Student: The target is a DUF3024 domain-containing protein from Desulfuromonadia, possibly just one domain of it: MRRMSTVMELPELLKKRAEKLLFTFCQQAADDEFRPRHIRYRIEGLHINLYEVRRSAQNPEQHKQLPMAKLRYSPELNQWTLHHQNGEHWQLYLNITPTLELSKLFSAIQQDPLGFFWQE

The starting design is a 73-residue minibinder: DVPWNALTGDQQRARFKRMISVDQRNLVISRKSLKKLLAALEAEGGEQADKMAALVRQALENIPIFEAHNAAQ

A model of the two together, with the target as the first chain:
Amino acid sequence: MRRMSTVMELPELLKKRAEKLLFTFCQQAADDEFRPRHIRYRIEGLHINLYEVRRSAQNPEQHKQLPMAKLRYSPELNQWTLHHQNGEHWQLYLNITPTLELSKLFSAIQQDPLGFFWQE
Amino acid sequence: DVPWNALTGDQQRARFKRMISVDQRNLVISRKSLKKLLAALEAEGGEQADKMAALVRQALENIPIFEAHNAAQ
């Protein structure tokens, strides 16, 4: 079944660059010596959705995907904003300003000084 | 209640999440809640409260930038 394209999509060059950076970020998170983390992403319209993959406590052969971060692209400003989950809502992460540099946002997610992105 | 400096890191993060307002569409409310939290952290003082206060100050300094970003969209 083909996905319907939304009205707004990332420009193809930006999307390809984002996918390379996302691959690197996901690989680095999996290779972290202190606490390896398993991340998947979906690019949906102007958003990048990040999920942490964990084993189900009830059925260890199954995995669940826990939403953890959302990156929103502004075509008008050519910048990304970072959002975290708080309850049932996505909340703007205020401790980093909008930027085109995804690696800065990935570093903020990894550092997570306020504990907003990683569930315990 | 328990001072910030006596909390574990996980307890500090949990308290922080409970104390902030989370209206994503209204940065005035977020500013107000962060200023209240900052005042409490500054009144307590100490190493851990100071660390949290620094993060809250950074967020407050950034709010006008986000307001300009939202207005330009």

How does it sit?

Tutor: It uses two helices. Helix 1 lies against target L114, F116 and Q91. Helix 2 runs from target N95 toward S74, with binder F66 nestled among target L92, L94, I96, T97 and P98. All structures and binding effects here are computed, so however believable, they are not measurements.

Student: What happens with N62→S and H69→R?

Tutor: The variant ranks far worse. In the parent sequence, binder N62 hydrogen-bonds to the backbone of target L94, and binder H69 rests on target L77, T81 and P98. The variant has no reliable pose. Serine may be too short, or arginine ill suited to a largely nonpolar patch, but the pair can't tell us which.

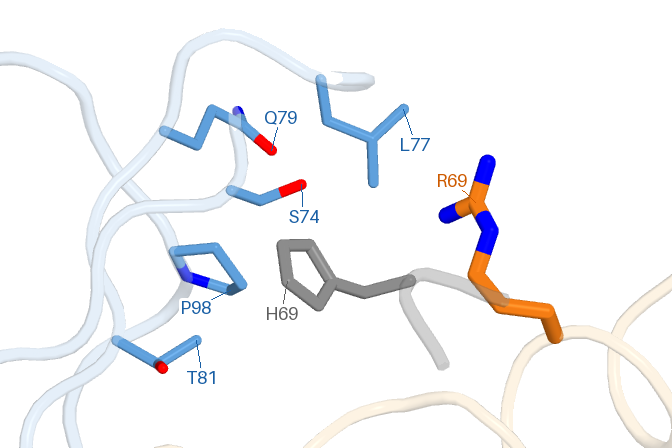
H69→R, with the variant laid onto the earlier pose near target L77, T81 and P98; the old side chain is gray, the new one orange and target residues blue. Dashes in these pictures mark polar contacts in a single prediction; some don't hold up in repeat predictions, and the text doesn't count them.

Student: And Q24→F, in helix 1?

Tutor: Predicted affinity is about the same. Glutamine's hydrogen bond to the backbone of target W90 gives way to a ring against target Q91, which binder V22 stops touching. It looks like an even trade.

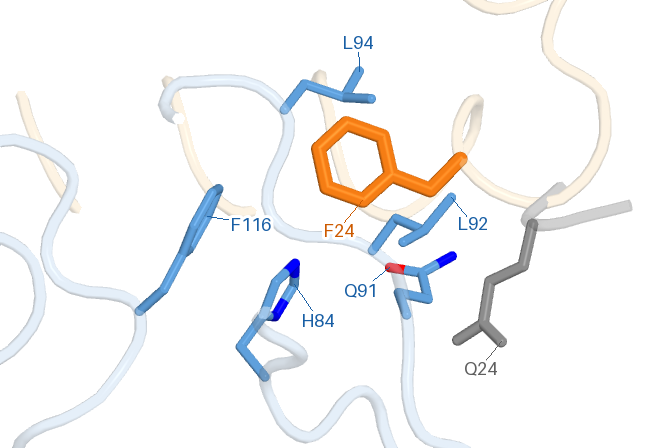
Q24→F near target Q91 and L92, with the old binder laid onto the new pose.

Student: What about F66→T with H69→V?

Tutor: That is a large predicted loss. Valine keeps histidine's packing partners, but threonine reaches only target L92 and L94, losing I96, T97 and P98. Helix 1 sheds contacts too. I suspect the missing ring, though neither mutation is isolated.

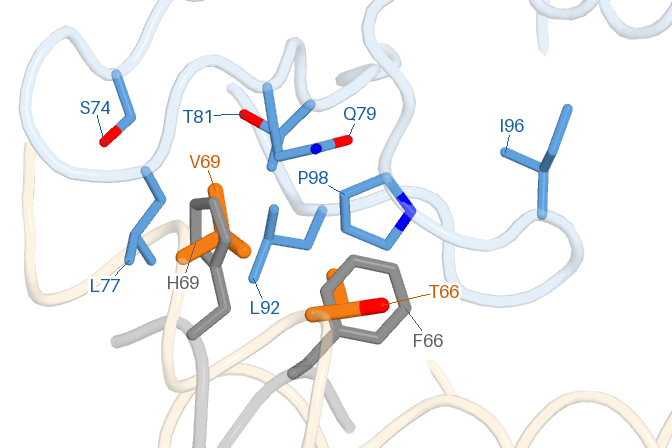
F66→T and H69→V with target L77, T81, L92, I96 and P98.

Student: How does I63→S fare?

Tutor: It is predicted to bind much worse. Isoleucine leans on target L94, whereas serine makes no lasting contact. That leucine probably needs nonpolar cover, which a small hydroxyl side chain can't supply.

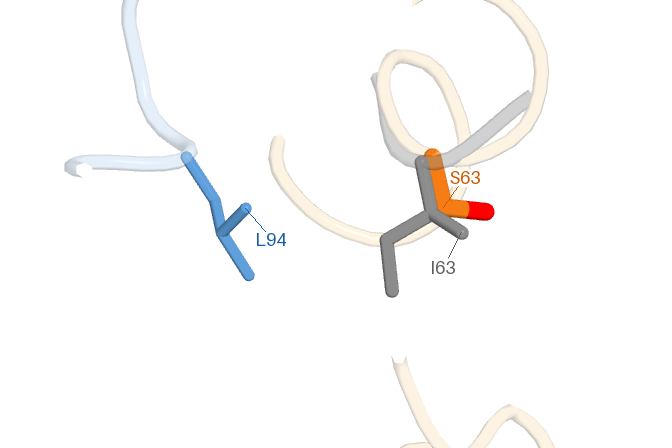
I63→S beside target L94.

Student: And N62→D?

Tutor: Predicted affinity decreases sharply. Asparagine bonds to the backbone of target L94 and touches T97; with aspartate, no dependable pose emerges. The two have similar shapes, but aspartate is charged and can't donate a hydrogen bond, so the amide probably matters.

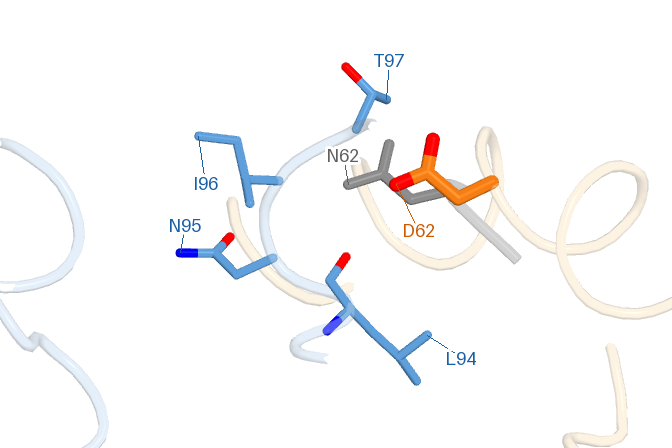
N62→D with target L94, N95, I96 and T97.

Student: What does M19→E do?

Tutor: It brings a predicted gain, and this variant becomes the parent sequence. Neither side chain steadily touches the target, so direct contacts don't explain it. Nearby, binder I20 picks up target L114 and binder V22 makes a backbone hydrogen bond with target Q91, while binder R13 and F16 lose some packing.

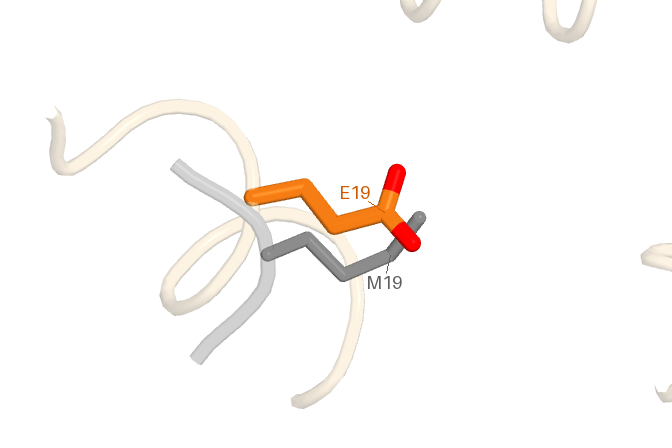
M19→E, with no target residue close enough to draw.

Student: How about Q11→E with H69→F?

Tutor: The ranking hardly moves. Binder position 11 stays off the target either way. Phenylalanine keeps histidine's contacts with target L77, T81 and P98 and adds S74, to no evident benefit.

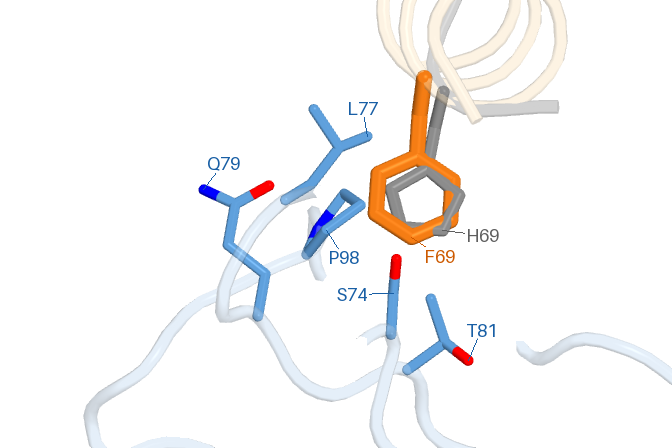
H69→F with target S74, L77, T81 and P98.

Student: And S21→I with Q24→W?

Tutor: Together they are expected to hurt. Serine sits against target F116 and glutamine against target L92; their replacements only graze Q91 and L92, respectively. Binder I20 also loses target L114. The extra bulk may fit poorly, but I can't blame either mutation alone.

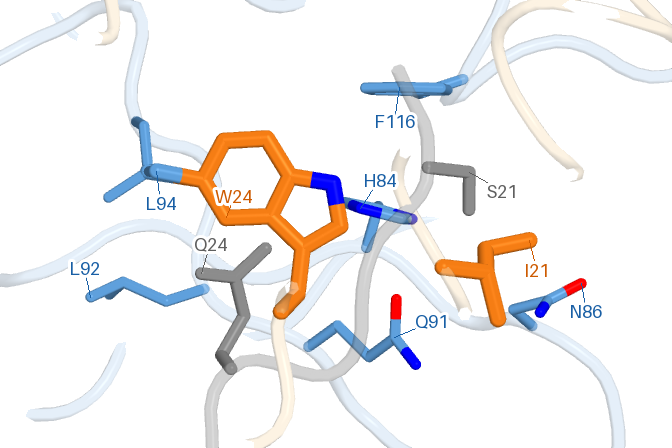
Q24→W and S21→I near target Q91, L92 and F116.

Student: What about H69→F by itself?

Tutor: Predicted affinity is essentially unchanged. The ring again adds target S74 to the existing contacts, suggesting that either flat side chain covers this patch adequately.

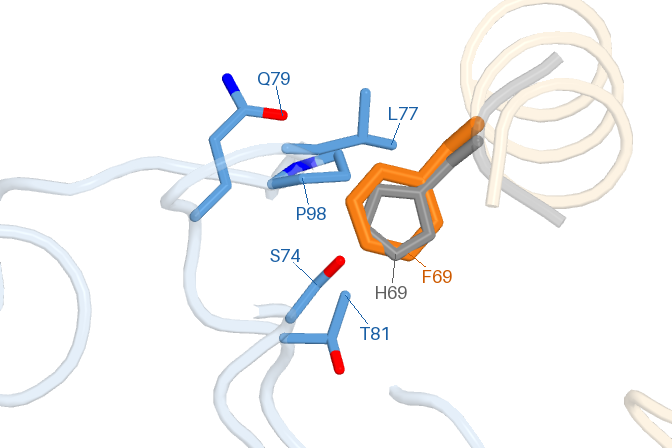
H69→F alone, beside target S74, L77, T81 and P98.

Student: What comes of A59→I with F66→Y?

Tutor: Predicted affinity increases, making this the parent sequence. Isoleucine, like alanine, touches target L94, but offers more nonpolar surface. Tyrosine keeps phenylalanine's contacts with target L92, L94 and P98, adds T81, I96 and T97, and hydrogen-bonds to the backbone of Y93 and I96. Its hydroxyl can both donate and accept, which suits exposed backbone.

The pose also shifts: binder F16 and I20 leave the target's L114 and F116 patch, and binder W4 engages target M8 and E44. The two mutations share the credit, since neither appears alone.

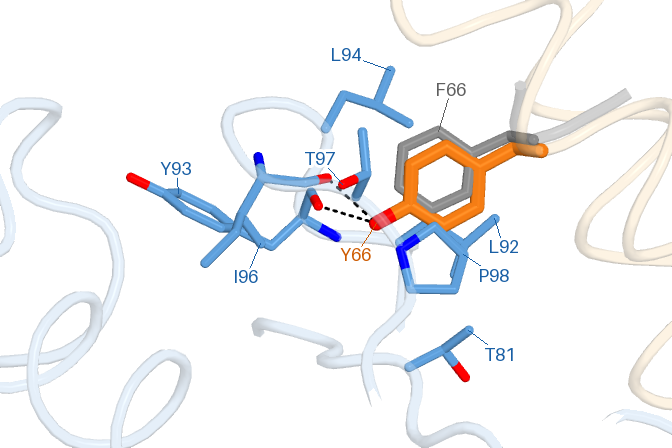
F66→Y among target T81, L92, Y93, L94, I96, T97 and P98.

Student: And P3→R with F16→M?

Tutor: The variant ranks about level with the parent sequence. Proline only brushes target E44, while arginine lands near the like charge of target R42. Methionine keeps phenylalanine's contacts with target M8, L46 and R72, so an aromatic ring seems optional there.

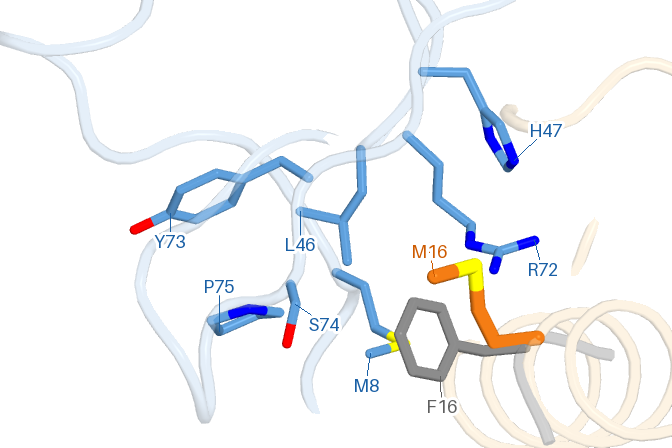
F16→M with target M8, L46 and R72.

Student: What about S33→R with H69→F?

Tutor: There is no clear predicted gain or loss. Binder position 33 has no sustained contact before or after. In this pose binder H69 hydrogen-bonds to target Q79; phenylalanine can't, but it lies against both Q79 and S74, perhaps compensating.

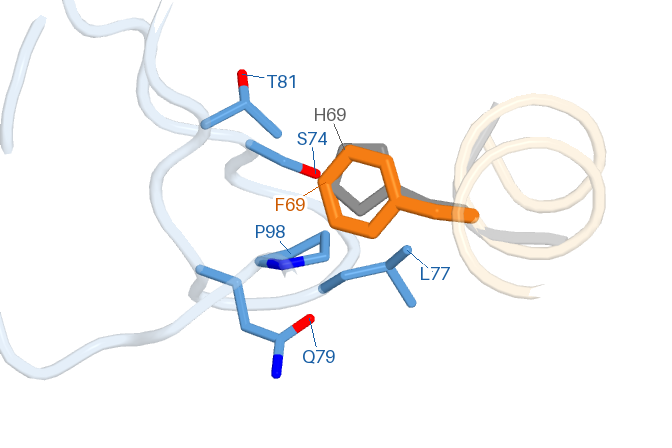
H69→F with target S74, L77, Q79, T81 and P98.

Student: How does Q58→E do?

Tutor: It is predicted to bind about equally well. Binder Q58 bonds to target N95 in the starting design, but here neither glutamine nor glutamate holds a contact, so the charge probably has little to act on.

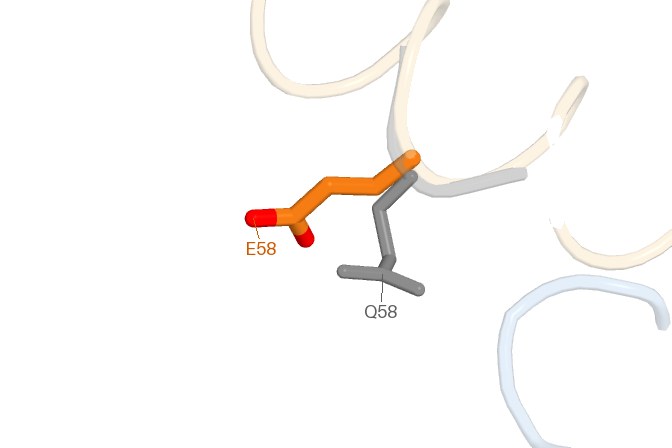
Q58→E, with no target residue within drawing range.

Student: And H69→F alone on this parent sequence?

Tutor: It is expected neither to help nor to hurt. Packing replaces the hydrogen bond to target Q79, binder F16 gains target P75, and binder Y66 loses target T81. These changes apparently balance.

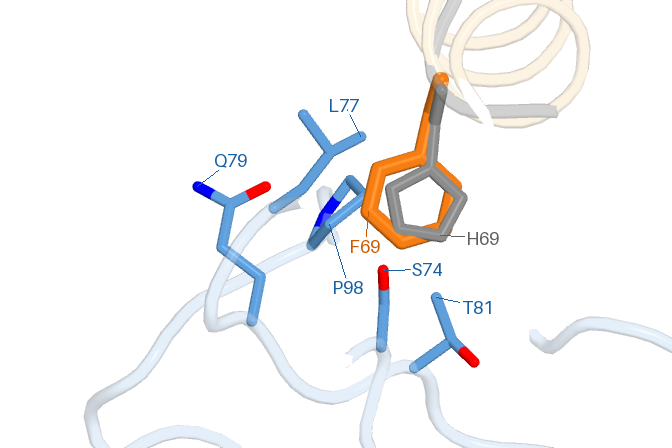
The single mutation H69→F near target S74, L77, Q79, T81 and P98.

Student: What happens with I20→F?

Tutor: It is expected to hurt badly. Isoleucine just skims target R72, and phenylalanine just skims target L94. The pose changes, however: binder W4 loses target M8 and E44, and binder F16 returns to target L114 and F116. The larger ring may not fit the parent sequence's arrangement.

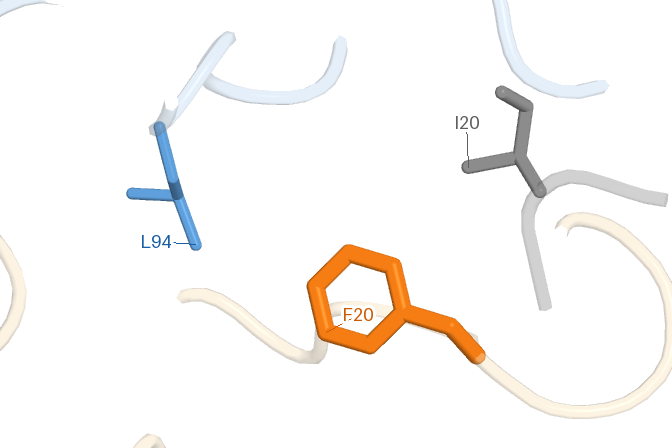
I20→F near target L94, with the old binder laid onto the new pose.

Student: And F16→L?

Tutor: Predicted affinity holds roughly steady. Leucine keeps target M8 and R72 but misses L46. Binder W4 and Q12 lose contacts with target M8, while binder S30 gains a hydrogen bond to target Q91. As with methionine, another sizable nonpolar side chain seems sufficient.

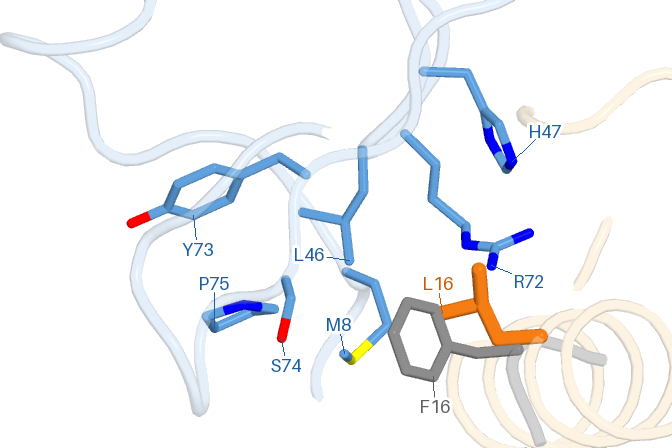
F16→L with target M8, L46 and R72.

Student: What does Q12→R do?

Tutor: It ranks much the same. Glutamine touches target V7 and M8 and bonds to M8's backbone. Arginine bonds to the backbone of target S5 and V7 and forms a salt bridge with E9, but binder R13 loses its bond to target T6. Polar contacts on this loop may simply substitute for one another.

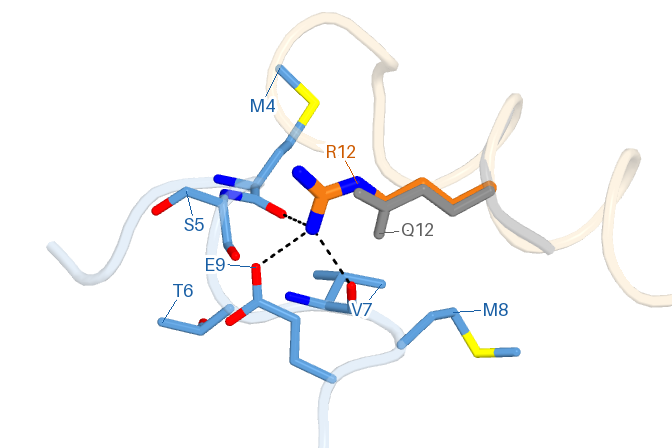
Q12→R beside target S5, V7, M8 and E9.

Student: And Q58→E together with H69→F?

Tutor: The pair is predicted to bind far worse, although each alone is neutral on this parent sequence. Glutamate now bonds to target N95, and phenylalanine loses contact with target Q79. The pose shifts, with binder W4 leaving target M8 and E44 as helix 1 returns to L114 and F116. That resembles I20→F and may explain the loss, though why the pair causes it is unclear.

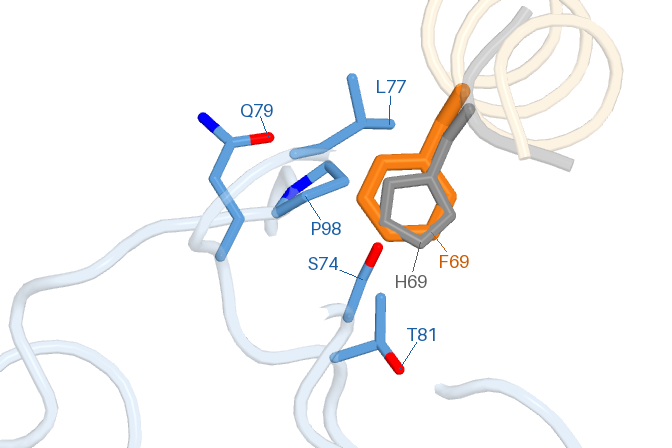
H69→F near target S74, L77, Q79, T81 and P98.

Student: Which design comes out best overall?

Tutor: The one carrying M19→E, A59→I and F66→Y: DVPWNALTGDQQRARFKREISVDQRNLVISRKSLKKLLAALEAEGGEQADKMAALVRQILENIPIYEAHNAAQ

It ranks far better than the start, with a confidently predicted interface. Binder E19, initially out of contact, now forms a salt bridge with target R72 and a hydrogen bond with H47. Binder D23 also pairs with that arginine.

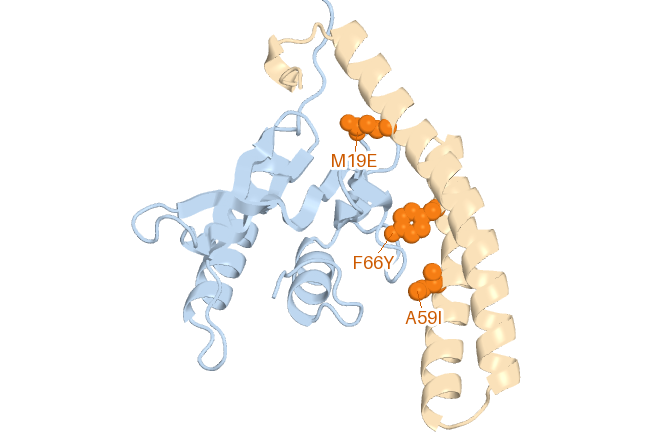
The final complex, with the target pale blue, the binder pale orange and side chains that differ from the start as orange spheres.

Student: So what does this target want from a binder?

Tutor: The predictions favor nonpolar cover for target L94 from binder I59 and I63, an amide at binder 62, and a large ring at 66, ideally a tyrosine reaching the target backbone, though its gain comes paired with I59. Histidine or phenylalanine suits binder 69. On helix 1, they favor acidic residues at 19 and 23 facing target R72 and a sizable nonpolar residue at 16, with the preceding loop's W4 near target M8 and E44.

They disfavor aspartate at binder 62, serine at 63, phenylalanine at 20, and probably a small residue at 66. They also warn against the pairs I21 with W24 and E58 with F69, the latter showing that individually tolerated mutations need not be tolerated together.